# Stepwise changes to a minibinder against a 2OG-Fe(II) oxygenase

The target was a 2OG-Fe(II) oxygenase from Actinomycetes.

Target sequence: MPSDLTEVWRRLIADLTEGTYLRDVAALLRQPVASGLEIRLVRHAGGDWLSPHTDRADKLFSHIFYFTRGWRAEWGGCLEILEGDDPASVAGRVVPELGASALLARADNSWHQVSRVRGAPPVDRTSLLVHGRR

Starting binder sequence: MEKLSDNVIVFKRDGIKAFEDMSDEDLEEIAKSQSKIMDKFADDDGRLQTIILDLENKKLTIER

A model of the two together, with the target as the first chain:
């Protein structure tokens, strides 16, 4: 299971759990230090999307790390920061390109979505999602 | 790093120590590793969007 993952993957997780990461996030977002992490491996292919949401109230933050080289914005699959629960209320957008990451402080109004992946990109949109628990 | 809104910060590898020492090849290795494990748990149509890892309890949950 986890032992099937490469040394590089395990090193990333160790850096997130054993280093200064949680304190650094807390300082950046002006939050208490998270009590723990939830890790999600996420893959989106053509047609996939995620509707507007604000995350569960028991989360302090979410941090999305992107691992797809050559992702093009016209393929969609972008994190979109919303002004409200309307999917058209996009105020900002993050293209999920290799090495980028987005750190979101959870709030009652922290609306966001992932736009639908259009067409049939030759690669999947691959990410790792870190939620910090209160 | 770039502040995109009151609640959102975007990084391009800088500002997060975990990424600073990793090459593009390292990050692509991570993607391949994740795809491999996701393929193990994909449904009959080859689809799987999310695996949840509970590191503390050593549990794995599949969301389709």
């Amino acid at each position: 299971m986890p032992s099937d993952l490469t040394e590089v993957w395990r090193r990333l997780i160790a850096d997130l759990t054993e280093g200064t990461y949680l304190r650094d996030v807390a300082a950046l977002l002006r939050q208490p230090v998270a009590s723990g992490l939830e890790i999600r491996l996420v893959r989106h292919a053509g047609g996939d999307w995620l509707s507007p949401h604000t995350d569960r109230a028991d989360k302090l933050f979410s941090h999305i790390f992107y691992f797809t080289r050559g992702w093009r914005a016209e393929w969609g699959g972008c994190l979109e920061i919303l002004e409200g629960d309307d999917p058209a209320s996009v105020a900002g957008r993050v293209v999920p390109e290799l090495g980028a990451s987005a750190l979101l402080a959870r709030a009652d109004n922290s609306w966001h979505q992932v736009s639908r992946v259009r067409g049939a990109p030759p690669v999947d949109r691959t990410s790792l999602l870190v939620h910090g628990r209160r | 790093m770039e502040k995109l809104s009151d609640n959102v910060i975007v990084f391009k590898r800088d500002g997060i120590k975990a990424f600073e020492d990793m090459s593009d090849e390292d990050l692509e290795e991570i993607a391949k590793s994740q795809s491999k494990i996701m393929d193990k748990f994909a449904d009959d149509d080859g689809r799987l969007q999310t695996i949840i890892l509970d590191l503390e309890n050593k549990k794995l949950t599949i969301e389709r």

All structures and outcomes described here are computed predictions, and none was tested in the laboratory.

## Step 1: L27M and T50I

Binder L27, in helix 2, rested against target F67 and L98, while T50, in strand 3, touched target R40. Set against the parent sequence (the best design so far, here the starting one), the variant was predicted to be an equivalent binder.

M27 also reached target G99, and I50 added target V42. Methionine probably served the same hydrophobic role as leucine. Neither change was kept.

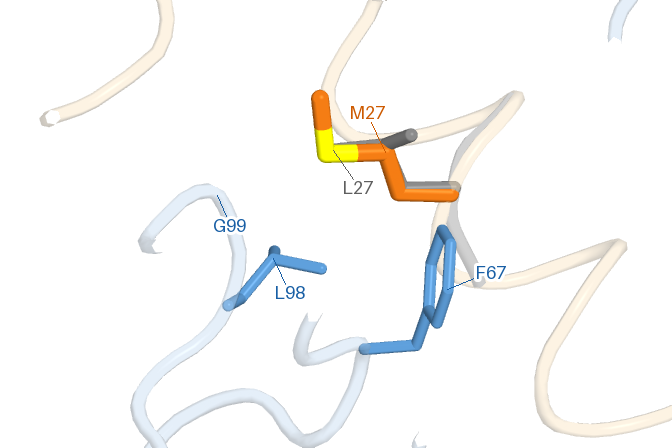
L27M beside target F67, L98 and G99, with the old side chain gray, the new one orange and target residues blue. In every panel, a dashed line is a polar contact in that particular model; a bond that most other predictions lack is treated as absent in the text.

## Step 2: D24M and R47E

Binder D24, in helix 2, formed a salt bridge with target R69 and touched L98, and the binder's loop residue R47 paired with target D48. Predicted affinity was similar to that of the parent sequence, which was retained.

M24 kept only the contact with target L98, and E47 had no steady partner. Both salt bridges seemed dispensable, perhaps because water competes well for surface charges.

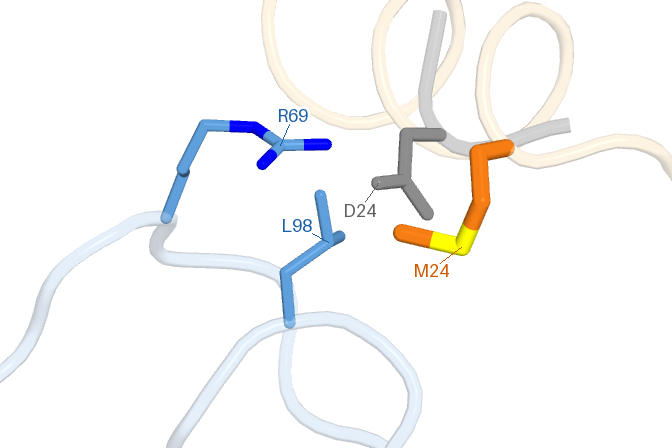
D24M with target R69 and L98.

## Step 3: I9F and V10K

In binder strand 2, I9 shared a backbone hydrogen bond with target L103, and V10 lay against target V94. In the modelled complex, the variant bound as favorably as the parent sequence and was set aside.

F9 kept the bond and met target L28 and L29, while K10 still touched V94. Binder F11 lost its contact with target L28, so one ring may simply have replaced another.

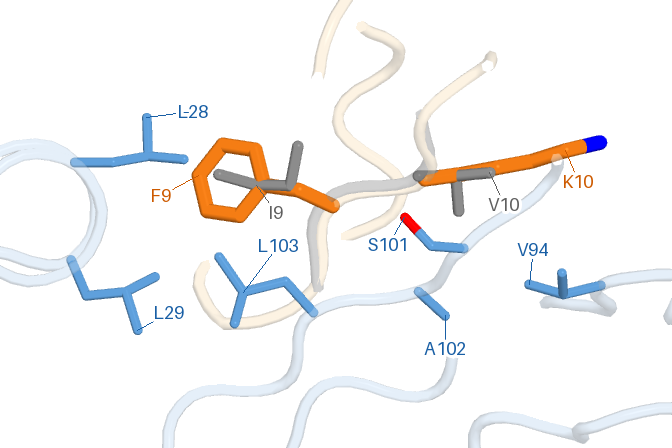
I9F and V10K with target L28, L29, V94 and L103.

## Step 4: E29H and L53F

Binder E29, in helix 2, touched target T6 and V8. L53, in strand 3, nestled against target W9, I39 and L41. Together, the changes were expected to weaken the complex, and the parent sequence stayed.

H29 lost target V8. F53 kept its neighbors and its backbone bond to target I39, and added P2. The ring may have fitted poorly, although H29 could also have been responsible.

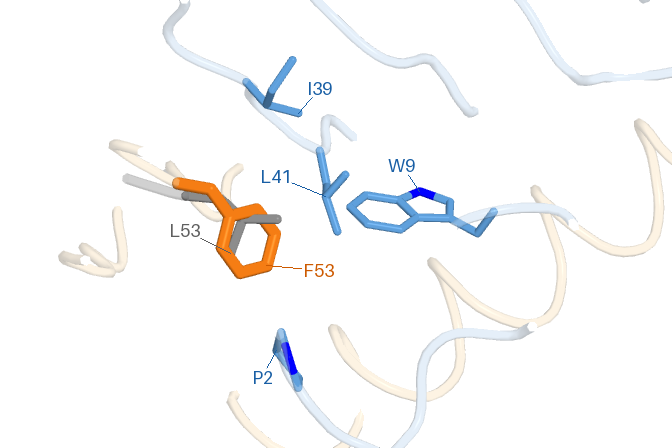
L53F among target P2, W9, I39 and L41.

## Step 5: L27Q and I51K

Binder L27 covered target F67 and L98, while I51, in strand 3, met target L41 through both packing and a backbone hydrogen bond. The predicted binding outcome, compared with the parent sequence, was a large loss, and both changes were dropped.

Q27 only grazed its patch, K51 kept just the backbone bond, and binder D24 lost target R69 and L98. Polar side chains were probably poor partners for these hydrophobic surfaces, though the two effects could not be separated.

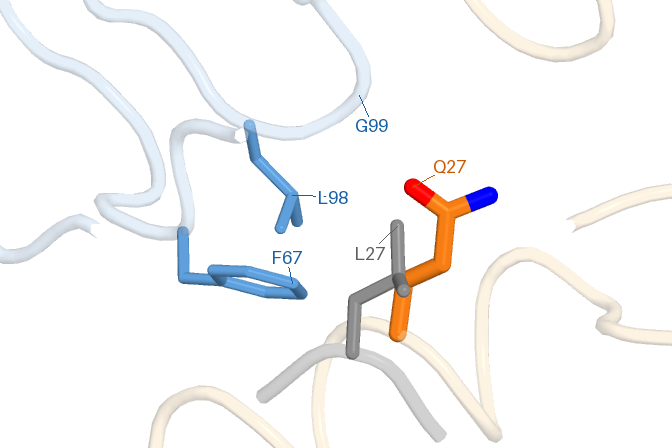
L27Q with target F67, L98 and G99.

## Step 6: I16Y and L48Q

Both positions lay in binder loops: I16 contacted target Y21, H63 and F65, and L48 brushed target R43. Modelled engagement of the target persisted about unchanged, so the parent sequence stood.

Y16 held target Y21 and F65 but lost H63, and Q48 remained peripheral. The aromatic ring apparently made an adequate substitute for isoleucine.

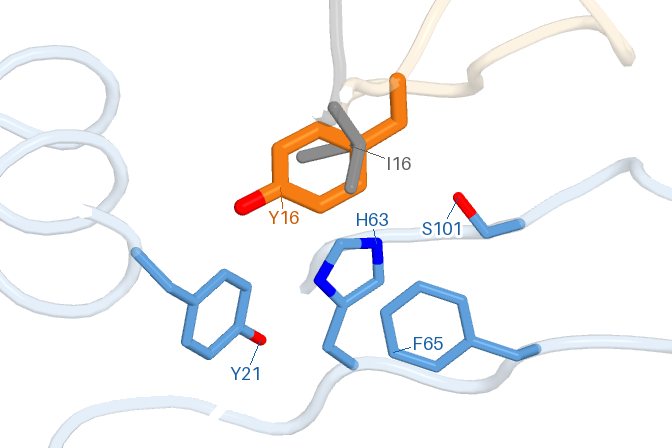
I16Y near target Y21, H63 and F65.

## Step 7: F19M and A31G

Binder F19, in helix 1, sat among target L12, F65, F67 and G99. A31, in helix 2, touched target F67 and T126. Set against the parent sequence, the variant was predicted to be a stronger binder, and both changes were carried forward.

M19 kept all those neighbors except target F67, while G31 made little contact. Binder I30, Q34 and S35 gained hydrogen bonds to target W9, V42 and R43, respectively. Reduced bulk may have let helix 2 settle differently, but neither change could be credited alone.

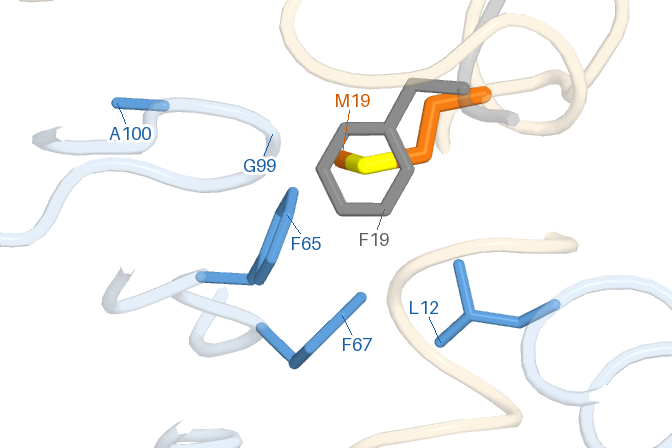
F19M among target L12, F65, F67 and G99.

## Step 8: M22E and K59M

Binder M22, in the loop between the helices, lay against target V8, R11 and L12. K59, in strand 4, scarcely reached target P2. Predicted affinity was lower than for the new parent sequence, and the pair was discarded.

E22 formed a salt bridge with target R11 but gave up the packing and sat near the negative D15. Lost packing and charge repulsion plausibly outweighed the bridge, since M59 stayed marginal.

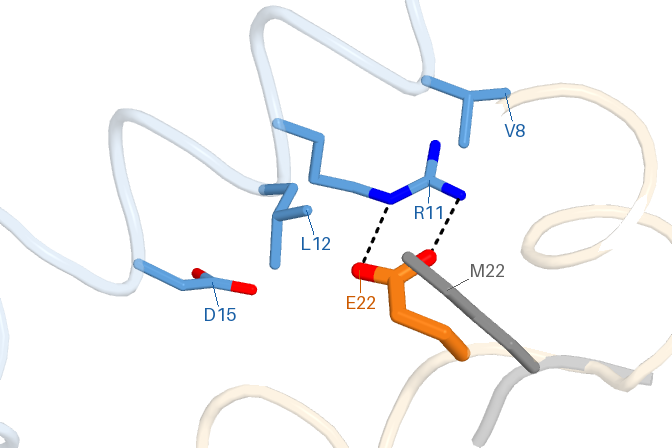
M22E with target V8, R11, L12 and D15.

## Step 9: V10L and L27Y

Binder V10 touched target V94, and L27 touched target F67 and L98. In the computed complex, the variant bound as favorably as the parent sequence and was not adopted.

Both residues preserved those contacts, and Y27 added target G99. Like methionine earlier, tyrosine probably supplied the nonpolar surface that glutamine had lacked.

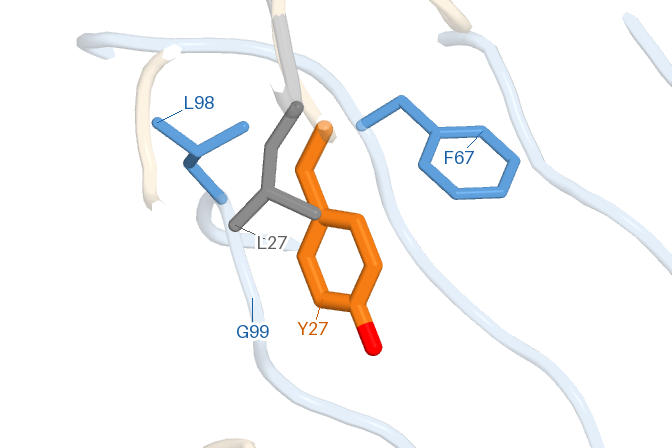
L27Y beside target F67, L98 and G99.

## Step 10: D39N and L53A

Binder D39, in helix 2, formed a salt bridge with target R43, and L53 now contacted target M1, P2, I13 and I39. The changes were expected to weaken the complex relative to the parent sequence and were not kept.

N39 offered target R43 a hydrogen bond instead, and A53 held only target I39. Either the missing charge or the space vacated by leucine could have explained the loss.

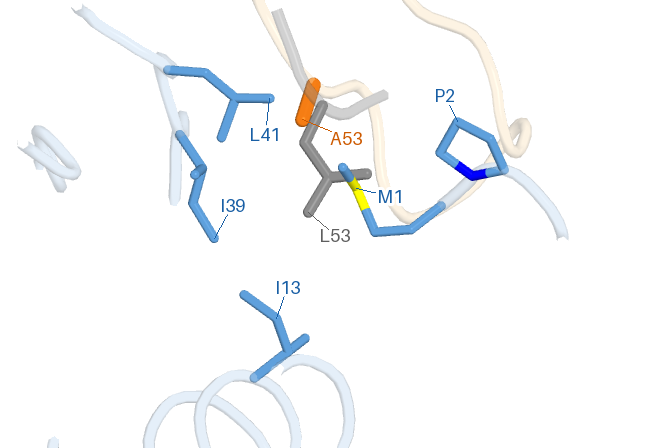
L53A with target M1, P2, I13 and I39.

## Step 11: R13K and M22K

The binder's loop residue R13 skimmed target L98 and G99, while M22 rested on target V8, R11 and L12. Compared with the parent sequence, the predicted binding outcome was a gain, and both lysines were carried forward.

K13 made a backbone hydrogen bond with target G99. K22 preserved methionine's packing and formed a salt bridge with target D15, despite the positive R11 nearby. A long chain with a positive tip may have suited this site where glutamate had not, although K13 could have contributed.

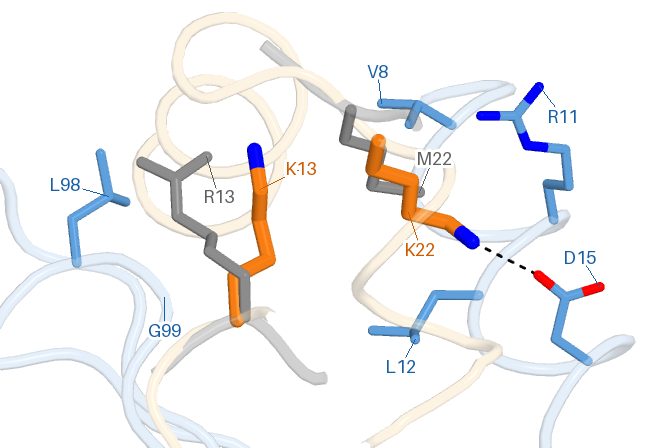
M22K and R13K with target V8, R11, L12, D15, L98 and G99.

## Step 12: G46D and L48P

In the binder loop before strand 3, G46 had no stable target contact and L48 hardly reached target R43. Predicted engagement remained level with the updated parent sequence, which was retained.

Neither D46 nor P48 contacted the target steadily, which probably explained the tolerance.

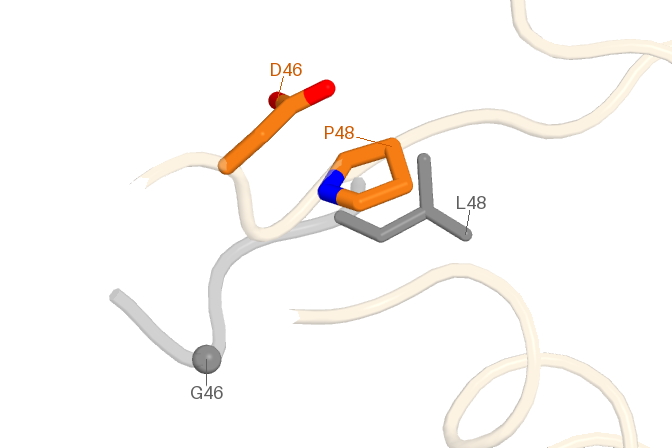
L48P and G46D in the binder, with no target residue close enough to be drawn.

## Step 13: K58G and E63D

Binder K58, in strand 4, grazed target M1, and E63, near the binder's C-terminus, formed a salt bridge with target R40. Set against the parent sequence, the variant was modelled as an equivalent binder and was left behind.

G58 stayed marginal, and the shorter D63 lost the bridge, suggesting that this charge pair contributed little.

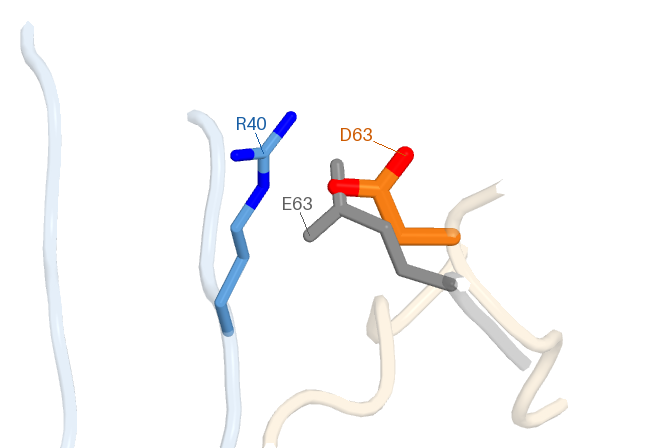
E63D beside target R40.

## Step 14: R47N and I52V

Binder R47 by now lacked a steady target partner, and I52, in strand 3, leaned on target R40. Computed affinity was similar to that of the parent sequence, so neither change was kept.

N47 likewise found no partner, and V52 still touched target R40. The smaller branched side chain apparently sufficed.

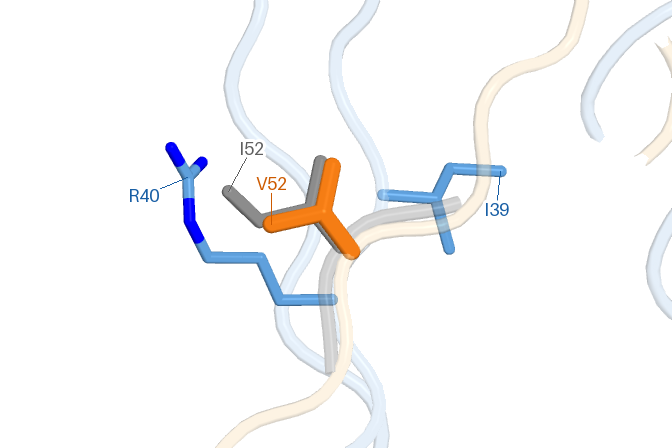
I52V with target I39 and R40.

## Step 15: K40I and L53F

Binder K40, in helix 2, formed a salt bridge with target D4, while L53 sat among target M1, W9, I13 and I39. In the modelled complex, the variant bound less favorably than the parent sequence and was dropped.

I40 lost the bridge. F53 exchanged target M1 and I13 for L41, and binder L55 and L60 lost contacts. This second setback involving phenylalanine suggested that the ring disturbed local packing, though it was never tried alone.

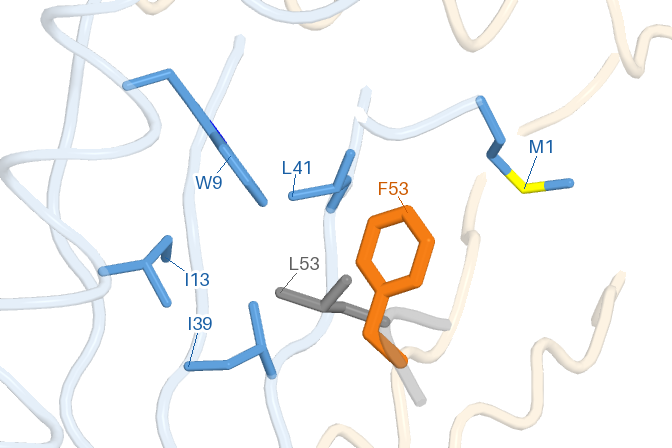
L53F among target M1, W9, I13, I39 and L41.

## Step 16: A18W and I51F

Binder A18, in helix 1, lightly touched target L12, D15 and L16, and I51 shared a backbone bond with target L41. The pair was expected to weaken the complex, leaving the parent sequence in place.

W18 spread across target L12, D15, L16, Y21 and F65, and F51 added packing against target L41. However, binder M19 lost target F67, and K22 lost target V8. The large rings may have displaced their neighbors.

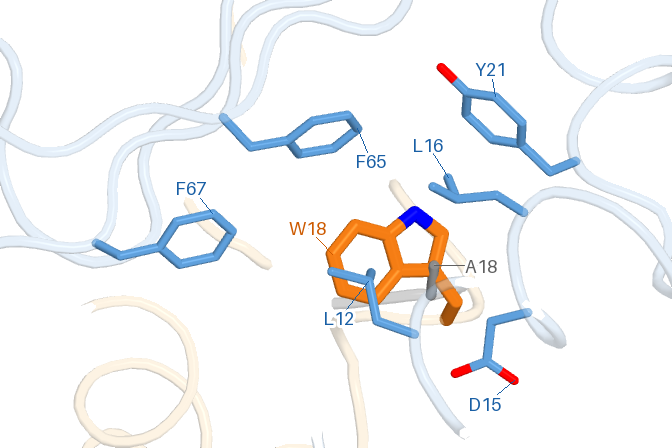
A18W with target L12, D15, L16, Y21 and F65.

## Step 17: A18G and I51V

The same binder positions received smaller residues: A18, at the edge of target L12, D15 and L16, and I51, bonded to the backbone of target L41. Against the parent sequence, the predicted binding outcome was a loss, and neither change survived.

G18 remained barely in contact, V51 kept the backbone bond, and binder I52 lost target R40. These contacts did not clearly explain the result, though glycine might have loosened helix 1.

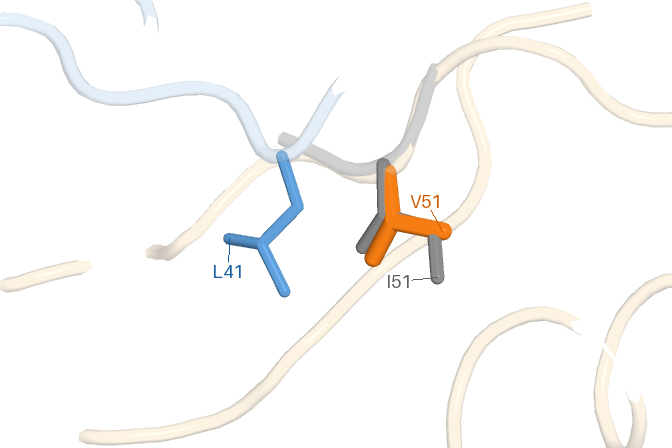
I51V beside target L41.

## Step 18: Q49R and E56A

In the binder's loops, Q49 hydrogen-bonded to target D48 and the backbone of R43, while E56 had no lasting target contact. Modelled engagement persisted at about the level of the parent sequence, which stayed.

R49 kept the bond to target R43 and still touched D48, but its other hydrogen bond moved to the backbone of target W49, possibly an even trade. A56 found no partner.

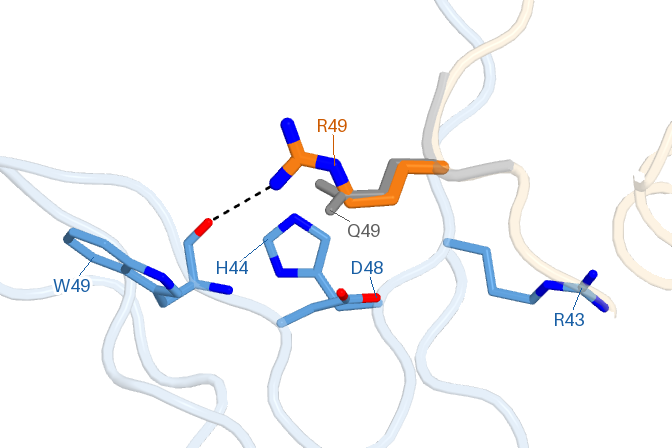
Q49R with target R43, H44, D48 and W49.

## Step 19: D24T and E28D

In binder helix 2, D24 touched target L98, and E28 formed a salt bridge with target R69. Set against the parent sequence, the variant was predicted to be an equivalent binder and was not adopted.

T24 made only glancing contact, while D28 maintained the bridge. A shorter acid seemed sufficient at position 28.

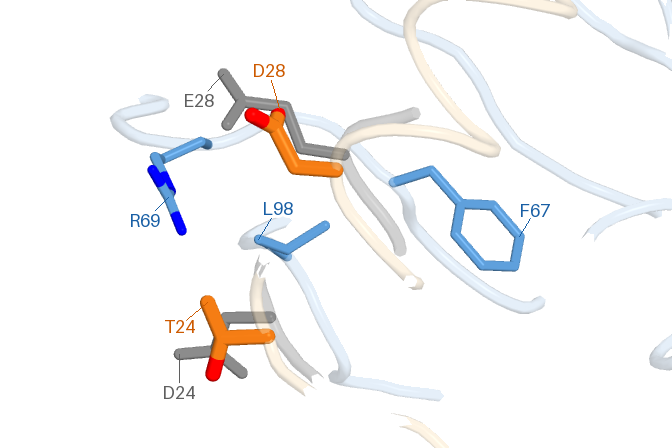
E28D and D24T with target F67, R69 and L98.

## The design with R13K, F19M, M22K and A31G

The best design overall combined the changes from steps 7 and 11. It was predicted to bind better than the starting design, with a confidently modelled interface.

Final binder sequence: MEKLSDNVIVFKKDGIKAMEDKSDEDLEEIGKSQSKIMDKFADDDGRLQTIILDLENKKLTIER

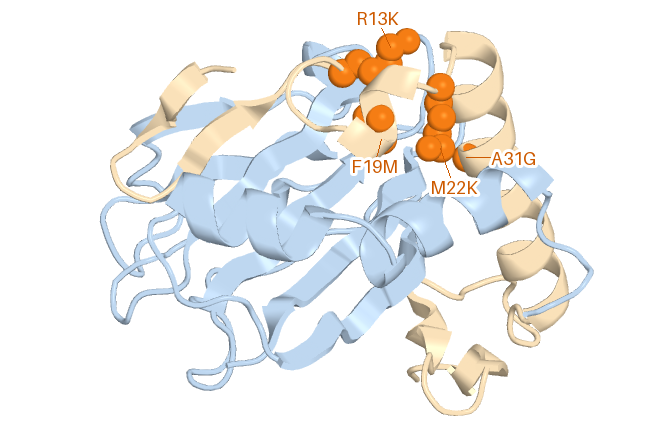
The whole final complex, with the target pale blue, the binder pale orange and the side chains that differ from the start as orange spheres.

## What the predictions favored for this target

The favored binder paired two strands with the target's backbone: I9 and F11 bonded to target L103 and S101, and I51 and L53 to target L41 and I39. Helix 2 supplied I30 against target V8, W9, L12 and F67, Q34 bonded to target W9 and S127, and M38 against target L41 through R43. These three helix residues were never varied.

Because changes came in pairs, side-chain preferences remained inferences. The predictions favored methionine at binder position 19 together with glycine at 31, and lysine at 13 together with lysine at 22, where it could both pack and reach target D15. Position 27 accepted leucine, methionine or tyrosine, all able to cover target F67 and L98. Medium-sized aliphatic residues fared best in I51 and L53, as every variant that replaced either had weaker predicted binding.

The predictions argued against glutamine at binder position 27, an acid at 22 and, less certainly, tryptophan or glycine at 18. The salt bridges from binder D39 and K40 seemed worth preserving, though both were removed only alongside L53. Binder positions 10, 24, 46 to 48 and 63 tolerated substitution, and extra contacts alone were no guarantee of better predicted binding.